Interviewer: A phenylalanine on a helix of our target lies against both CDR1 and CDR2 of a nanobody. The target is a DUF6876 domain-containing protein from Chryseobacterium nematophagum.

Its sequence is: MKNMFITRNLDEFLKTHGCEFLKELIACMQERVEVSVEEFQVWRLKRKHKNKYILILDDGNYNKIKTLVVTIPNCSVNKLKLYFENDTLTFPNER

The starting nanobody is: DVQLVESGGGLVQPGGSLRLSCAASESLASIKLIAWYRQGPGEQRELVAVISNGGSIYYADSVKGRFTISRDNAKNMVYLLMSNLRPEDTAVYYCNRGFKWPWGQGTQVTVSS

Structure prediction before any mutation:
Amino acid sequence: MKNMFITRNLDEFLKTHGCEFLKELIACMQERVEVSVEEFQVWRLKRKHKNKYILILDDGNYNKIKTLVVTIPNCSVNKLKLYFENDTLTFPNER
Amino acid sequence: DVQLVESGGGLVQPGGSLRLSCAASESLASIKLIAWYRQGPGEQRELVAVISNGGSIYYADSVKGRFTISRDNAKNMVYLLMSNLRPEDTAVYYCNRGFKWPWGQGTQVTVSS
């Protein structure tokens, strides 16, 4: 049974910046086959206004697969890009 | 082992409302996230709404503006208030605490004339 993993550096970053919800939501989205079939996933977070964010999944070739609007109180991040590959969520530079 | 039990489903006419309940067997305050999913006939299970213990919320586009997720830590309950229901909302609804957690029995919602 495959488990979702996260690098130590990314986990600490999400905790420090109040964005742990992002990891949890990405995990929930893997239930959808159109998400889980993508072996390489690029997740992009952008603050829209105050607590509102847009979270976009693409396949690394600029083909957008999902767009989610999320509310994350107390998140200090304006933009963030993450990779999901080999059941592991990472910063792009940790690949 | 935390148990989550869904209830509150039923038969309702289009445009109607229902409130689903997710009862936790342990303190809800210690659960990071509760998600509602649904599975309609011939469909895969889809994420409907998520609420965290920190107040973060997500709604699927198909229910945004019509469904409201909330939590009551004192009662160990998470609720999904469903308004302006449509036939396409017909599904078994499940609450779950996220990744790899066992699925409960669910509660059937049927929207039909």

How do they meet?

Designer: That residue is Phe21, numbering each chain sequentially rather than by an antibody scheme. The binder's CDR2 also runs beside a target strand, its framework rests on the helix, and CDR3 reaches the target's N-terminus. All structures and outcomes here are computed, not measured. Each candidate is compared with the parent, the best design so far.

Interviewer: We begin in CDR2 with serine 56 to glycine and tyrosine 58 to isoleucine. The serine touches target Phe21, and the tyrosine covers target Leu25, Leu68 and Val70. What happens?

Designer: Predicted affinity falls sharply, and no reliable bound arrangement emerges. Losing the ring may uncover that hydrophobic patch, and glycine may loosen the loop, but the effects can't be separated.

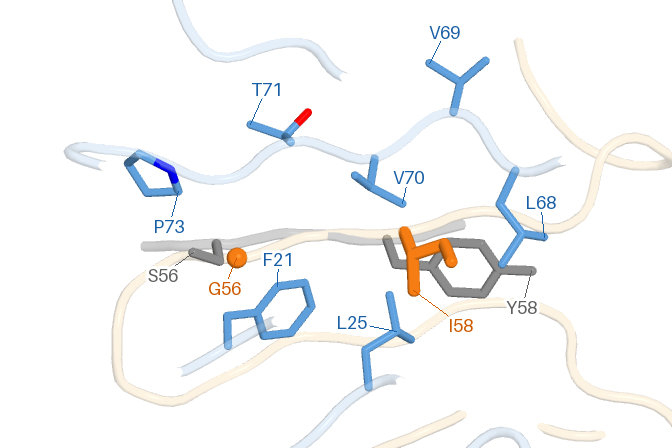
Serine 56 to glycine and tyrosine 58 to isoleucine, old side chains gray and new orange, with target residues including Phe21, Leu25, Leu68 and Val70 in blue. Only one of the repeated predictions is pictured each time, with dashes for its possible hydrogen bonds; some don't hold up in repeat predictions, and the text doesn't count them.

Interviewer: What about serine 56 to isoleucine with isoleucine 57 to tyrosine? Ser56 meets target Phe21, while Ile57 shares a backbone hydrogen bond with target Thr71.

Designer: This candidate ranks far lower and cannot be placed on the target with confidence. Either larger side chain could be responsible.

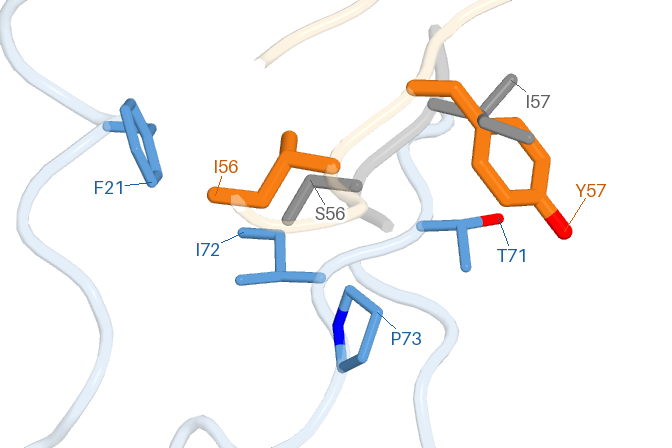
Serine 56 to isoleucine and isoleucine 57 to tyrosine, with target Phe21, Thr71, Ile72 and Pro73.

Interviewer: And isoleucine 57 to methionine alone, at that same backbone contact?

Designer: Predicted binding is improved, making this the parent. The backbone bond to target Thr71 persists, so the contacts don't explain the gain.

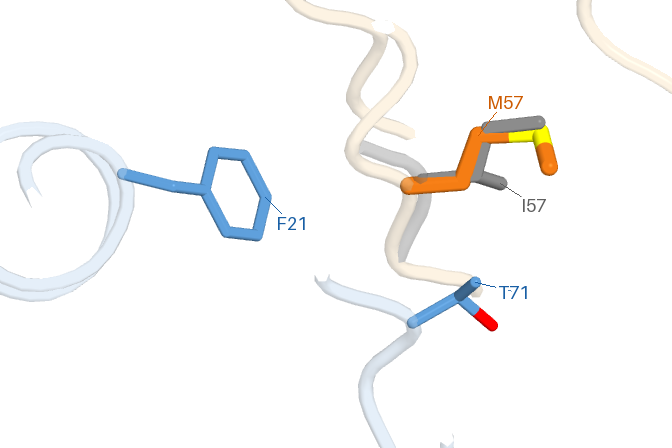
Isoleucine 57 to methionine, with target Phe21 and Thr71.

Interviewer: Next come glycine 55 to phenylalanine and serine 56 to phenylalanine. The glycine grazes target Pro73, and the serine lies against target Phe21.

Designer: The pair is far inferior by the score, with no dependable picture of the complex. Such large rings may overcrowd the turn, though neither swap is isolated.

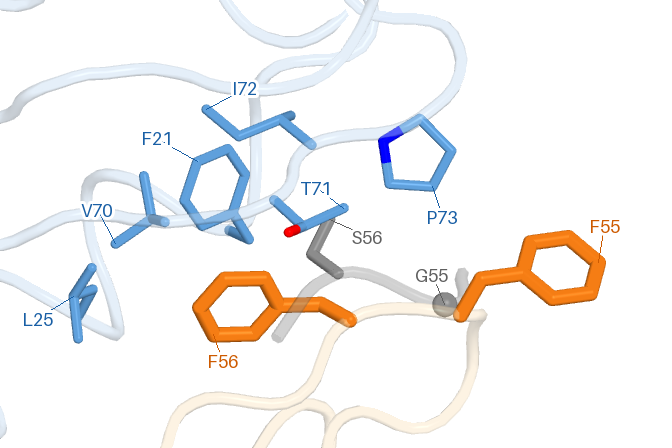
Glycine 55 to phenylalanine and serine 56 to phenylalanine, with target Phe21, Ile72 and Pro73.

Interviewer: In CDR3, Phe99 contacts target Lys2, Asn3, Met4, Ala27 and Gln30. What does phenylalanine 99 to tyrosine do?

Designer: Predicted binding is essentially unchanged, and the parent stays. Tyrosine keeps those contacts except Gln30, suggesting that the ring does the work and the hydroxyl adds little.

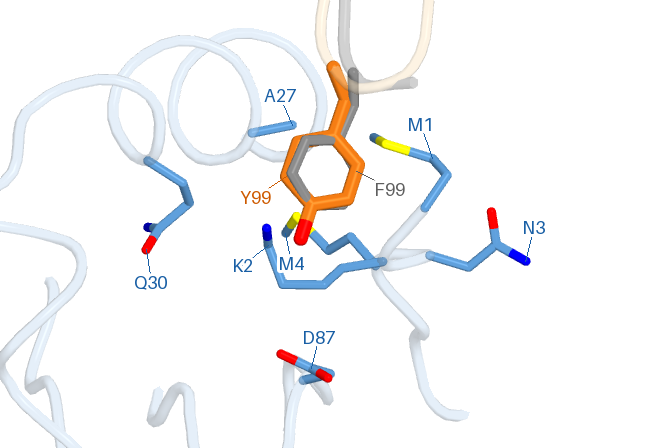
Phenylalanine 99 to tyrosine, with target Lys2, Asn3, Met4, Ala27 and Gln30.

Interviewer: How does serine 56 to threonine fare, beside target Phe21?

Designer: It is predicted to bind much more weakly, and its placement becomes uncertain. Threonine keeps the hydroxyl and adds only a methyl group, so I infer that either the space or the loop's shape tolerates very little extra bulk.

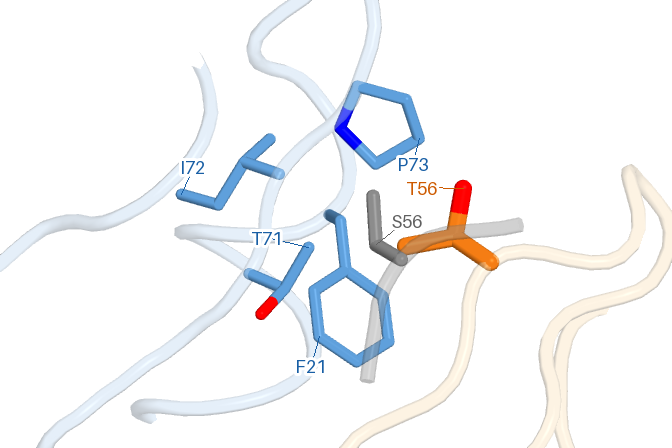
Serine 56 to threonine, with target Phe21, Thr71, Ile72 and Pro73.

Interviewer: And serine 56 to tyrosine, at the same contact?

Designer: Predicted affinity falls steeply, again without a trustworthy complex. Aromatic rings can stack, but there is probably no room to do so here, consistent with the threonine result.

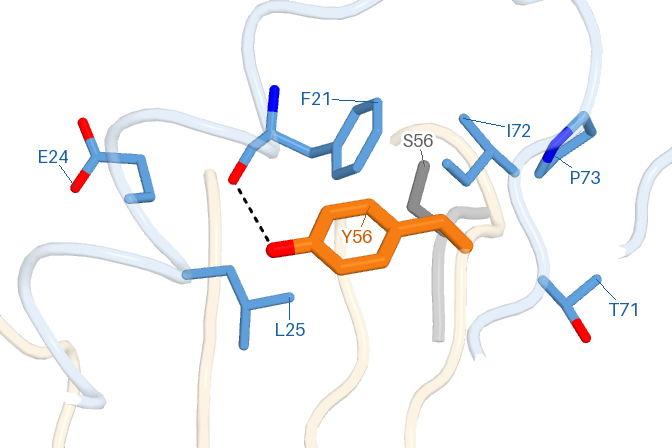
Serine 56 to tyrosine, with target Phe21, Glu24, Leu25 and Ile72.

Interviewer: Val50, in CDR2, also touches target Phe21. What comes of valine 50 to phenylalanine?

Designer: It ranks far lower. The ring reaches target Phe21, Glu24, Leu25 and Cys28, but binder Gln44, Ser52 and Lys100 lose their packing against target Arg32, Phe21 and Met1, respectively. It may act as a wedge, gaining local contacts while disturbing the wider fit.

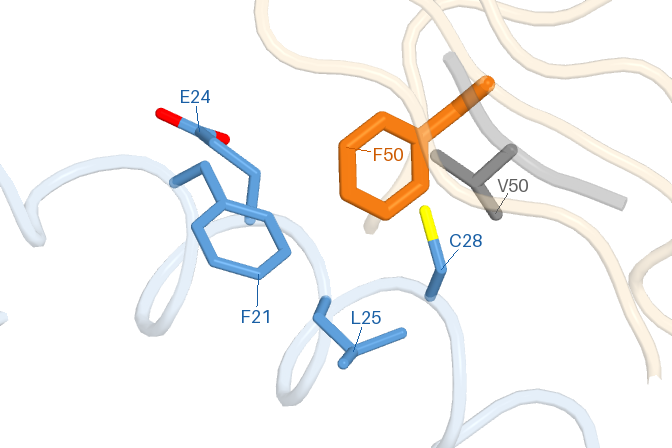
Valine 50 to phenylalanine, with target Phe21, Glu24, Leu25 and Cys28.

Interviewer: Ser52, in the same loop, leans on target Phe21 too. What about serine 52 to aspartate?

Designer: Predicted affinity rises, and the swap is carried forward. Aspartate still meets Phe21, and a salt bridge appears between binder Lys32 and target Glu20. The new carboxylate may help position that lysine, an indirect benefit.

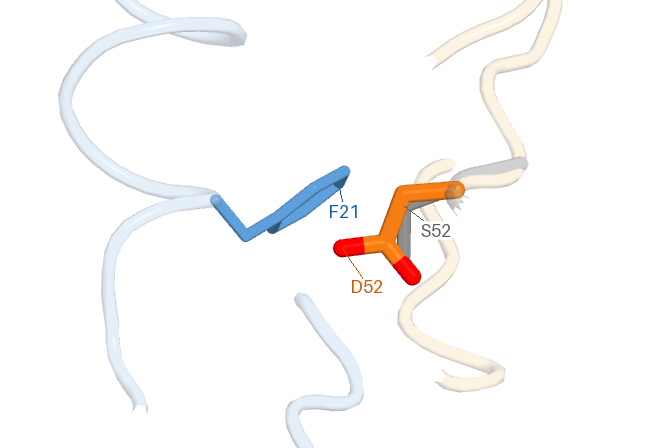
Serine 52 to aspartate, with target Phe21.

Interviewer: Now tyrosine 58 to phenylalanine, over target Leu25, Leu68 and Val70?

Designer: The candidate ranks about level with the parent, so tyrosine stays. Phenylalanine covers the same hydrophobic patch, which suggests the hydroxyl is dispensable.

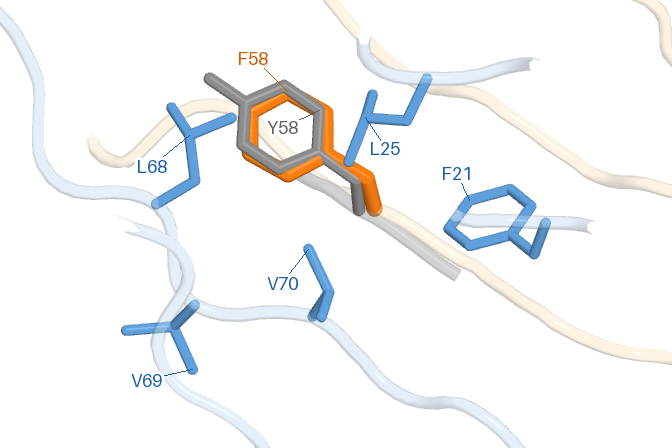
Tyrosine 58 to phenylalanine, with target Leu25, Leu68 and Val70.

Interviewer: What follows from aspartate 52 to glycine, where the side chain rests on target Phe21?

Designer: Predicted binding is reduced. Glycine hardly reaches Phe21, and binder Ser56 loses contact with target Ile72. Removing the side chain probably costs both packing and loop stability.

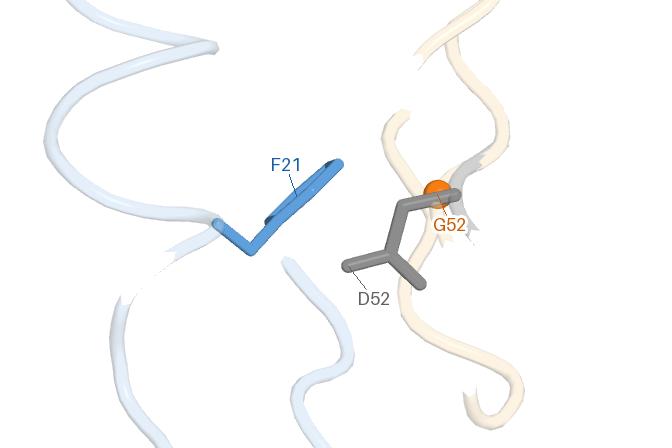
Aspartate 52 to glycine, with target Phe21.

Interviewer: Consider leucine 33 to valine with methionine 57 to tyrosine. Leu33, in CDR1, touches target Phe21 and Glu24, and Met57 has the backbone bond to target Thr71.

Designer: This candidate is superior by the score and becomes the parent. Valine keeps leucine's contacts, while tyrosine retains the backbone bond and adds packing and further hydrogen bonding with Thr71. Binder Arg45 gains a backbone hydrogen bond to target Arg32, and binder Leu47 and Val50 reach target Met29 and Leu25, respectively. Binder Gln44 loses its hydrogen bond to the backbone of target Val33.

The interface seems to settle differently, though neither swap can take sole credit. Tyrosine's acceptance here does suggest that isoleucine at 56 was the trouble in its earlier pairing.

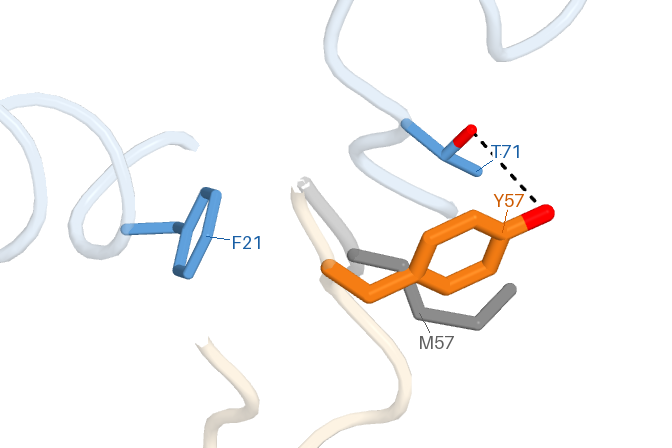
Methionine 57 to tyrosine, with target Phe21 and Thr71.

Interviewer: Gly54, in CDR2, just brushes target Pro73. What does glycine 54 to tryptophan bring?

Designer: Predicted affinity holds roughly steady, and the swap isn't kept. Tryptophan only skims target Glu20 and Pro73, while binder Lys32 and Val33 lose packing on target Glu24 and Phe21, respectively. The ring probably points mostly into solvent.

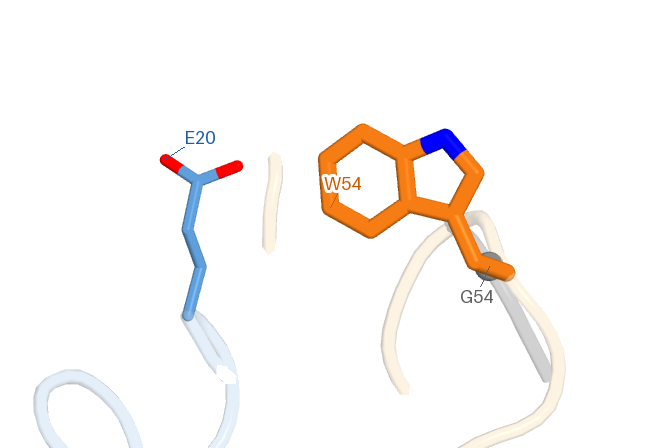
Glycine 54 to tryptophan, with target Glu20.

Interviewer: How about aspartate 52 to phenylalanine with tyrosine 58 to alanine? The aspartate meets target Phe21, and the tyrosine spans target Leu25, Leu68 and Val70.

Designer: Predicted binding is greatly reduced. Binder Phe52 contacts target Glu20, Phe21 and Glu24, but Ala58 falls short of target Leu68. Other contacts shift: binder Tyr59 gains a backbone bond with target Val69, for instance, while binder Leu47 and Val50 leave target Cys28. Losing the ring at 58, replacing the charge at 52, or both could account for the drop.

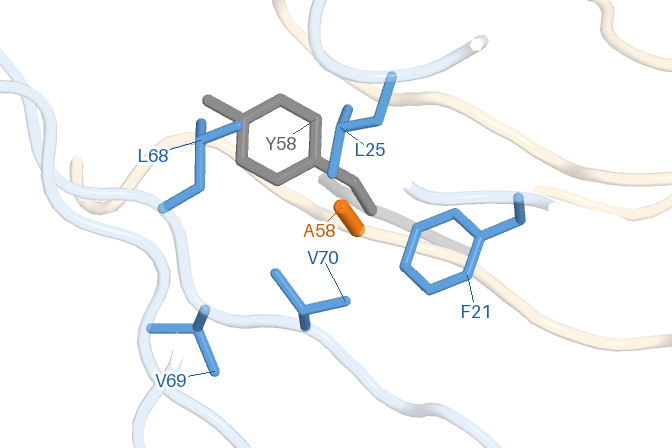
Tyrosine 58 to alanine, with target Leu25, Leu68 and Val70.

Interviewer: Take valine 50 to serine with lysine 100 to histidine. Val50 now touches target Phe21, Leu25 and Cys28. Lys100, in CDR3, lies against the target's like-charged Lys2, forms a salt bridge with its Asp87, and makes a backbone hydrogen bond to its Glu31.

Designer: The pair ranks far lower. Serine keeps only target Phe21. Histidine packs along target Met1, Lys2 and Asn3, hydrogen bonding to Asn3 and the Lys2 backbone, but the Asp87 and Glu31 links vanish. Binder Tyr37 also loses its hydrogen bond to target Cys28, although binder Gln44 and Glu46 gain contacts. Poorer hydrophobic packing and the missing salt bridge are both plausible causes.

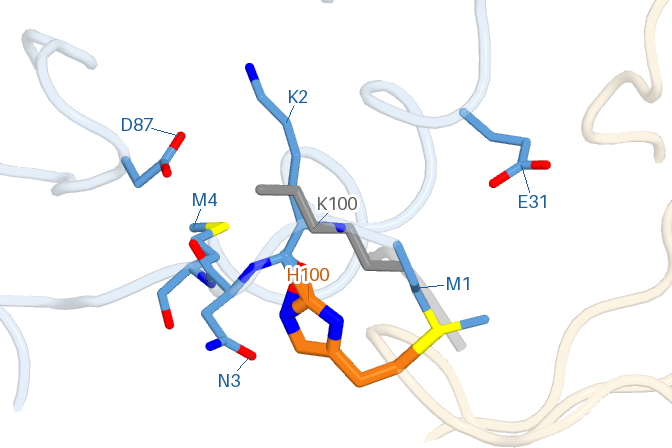
Lysine 100 to histidine, with target Met1, Lys2, Asn3, Glu31 and Asp87.

Interviewer: And valine 50 to tryptophan, where valine meets target Phe21, Leu25 and Cys28?

Designer: That is predicted to bind far more weakly. Tryptophan adds target Glu24 to those contacts, but binder Val33 comes off target Phe21, and binder Leu47 off target Cys28. As with phenylalanine, the bulk seems to displace its neighbours.

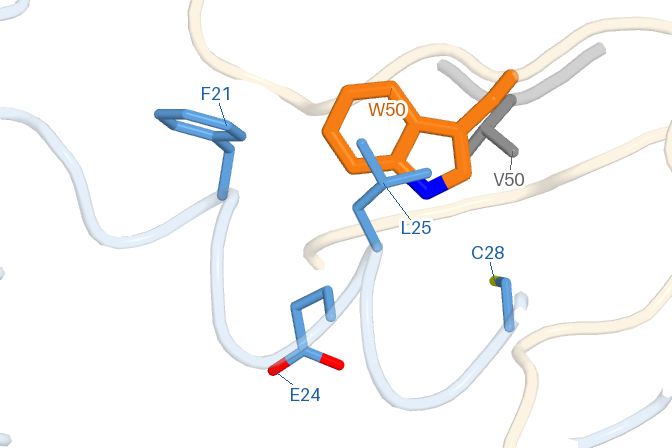
Valine 50 to tryptophan, with target Phe21, Glu24, Leu25 and Cys28.

Interviewer: Which design is best overall?

Designer: The one carrying leucine 33 to valine, serine 52 to aspartate and isoleucine 57 to tyrosine, by way of methionine. It ranks far higher than the start, and its interface is predicted with confidence.

Its sequence is: DVQLVESGGGLVQPGGSLRLSCAASESLASIKVIAWYRQGPGEQRELVAVIDNGGSYYYADSVKGRFTISRDNAKNMVYLLMSNLRPEDTAVYYCNRGFKWPWGQGTQVTVSS

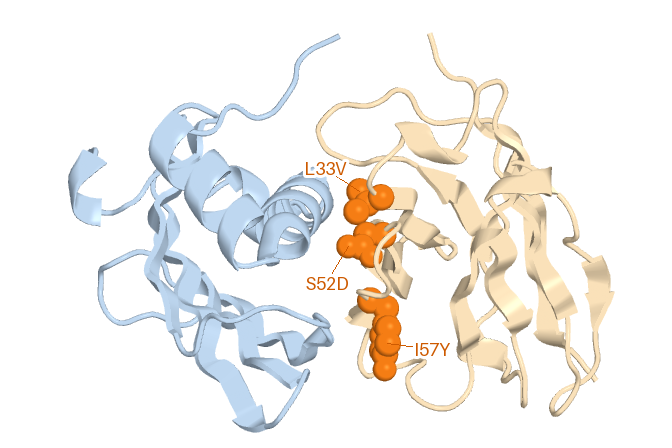
The whole final complex, with the target pale blue, the binder pale orange and side chains that differ from the start as orange spheres.

Interviewer: So what does this target want from a binder?

Designer: The predictions favor compact side chains around target Phe21: binder Val33, Val50, Asp52 and Ser56. Along the target strand, they favor binder Tyr57 against Thr71, and an aromatic ring at 58, tyrosine or phenylalanine, over target Leu25, Leu68 and Val70. Either ring also serves at binder position 99, by the target's N-terminus.

The best model pairs binder Lys32 and Lys100 with target Glu20 and Asp87, while framework residues Tyr37, Leu47 and Trp103 support the target helix, though no swap isolates these contributions.

The predictions argue against aromatic bulk at binder position 50, glycine at 52, and anything larger than serine at 56. They favor a close fit around Phe21 over a big side chain that wins contacts at its neighbours' expense.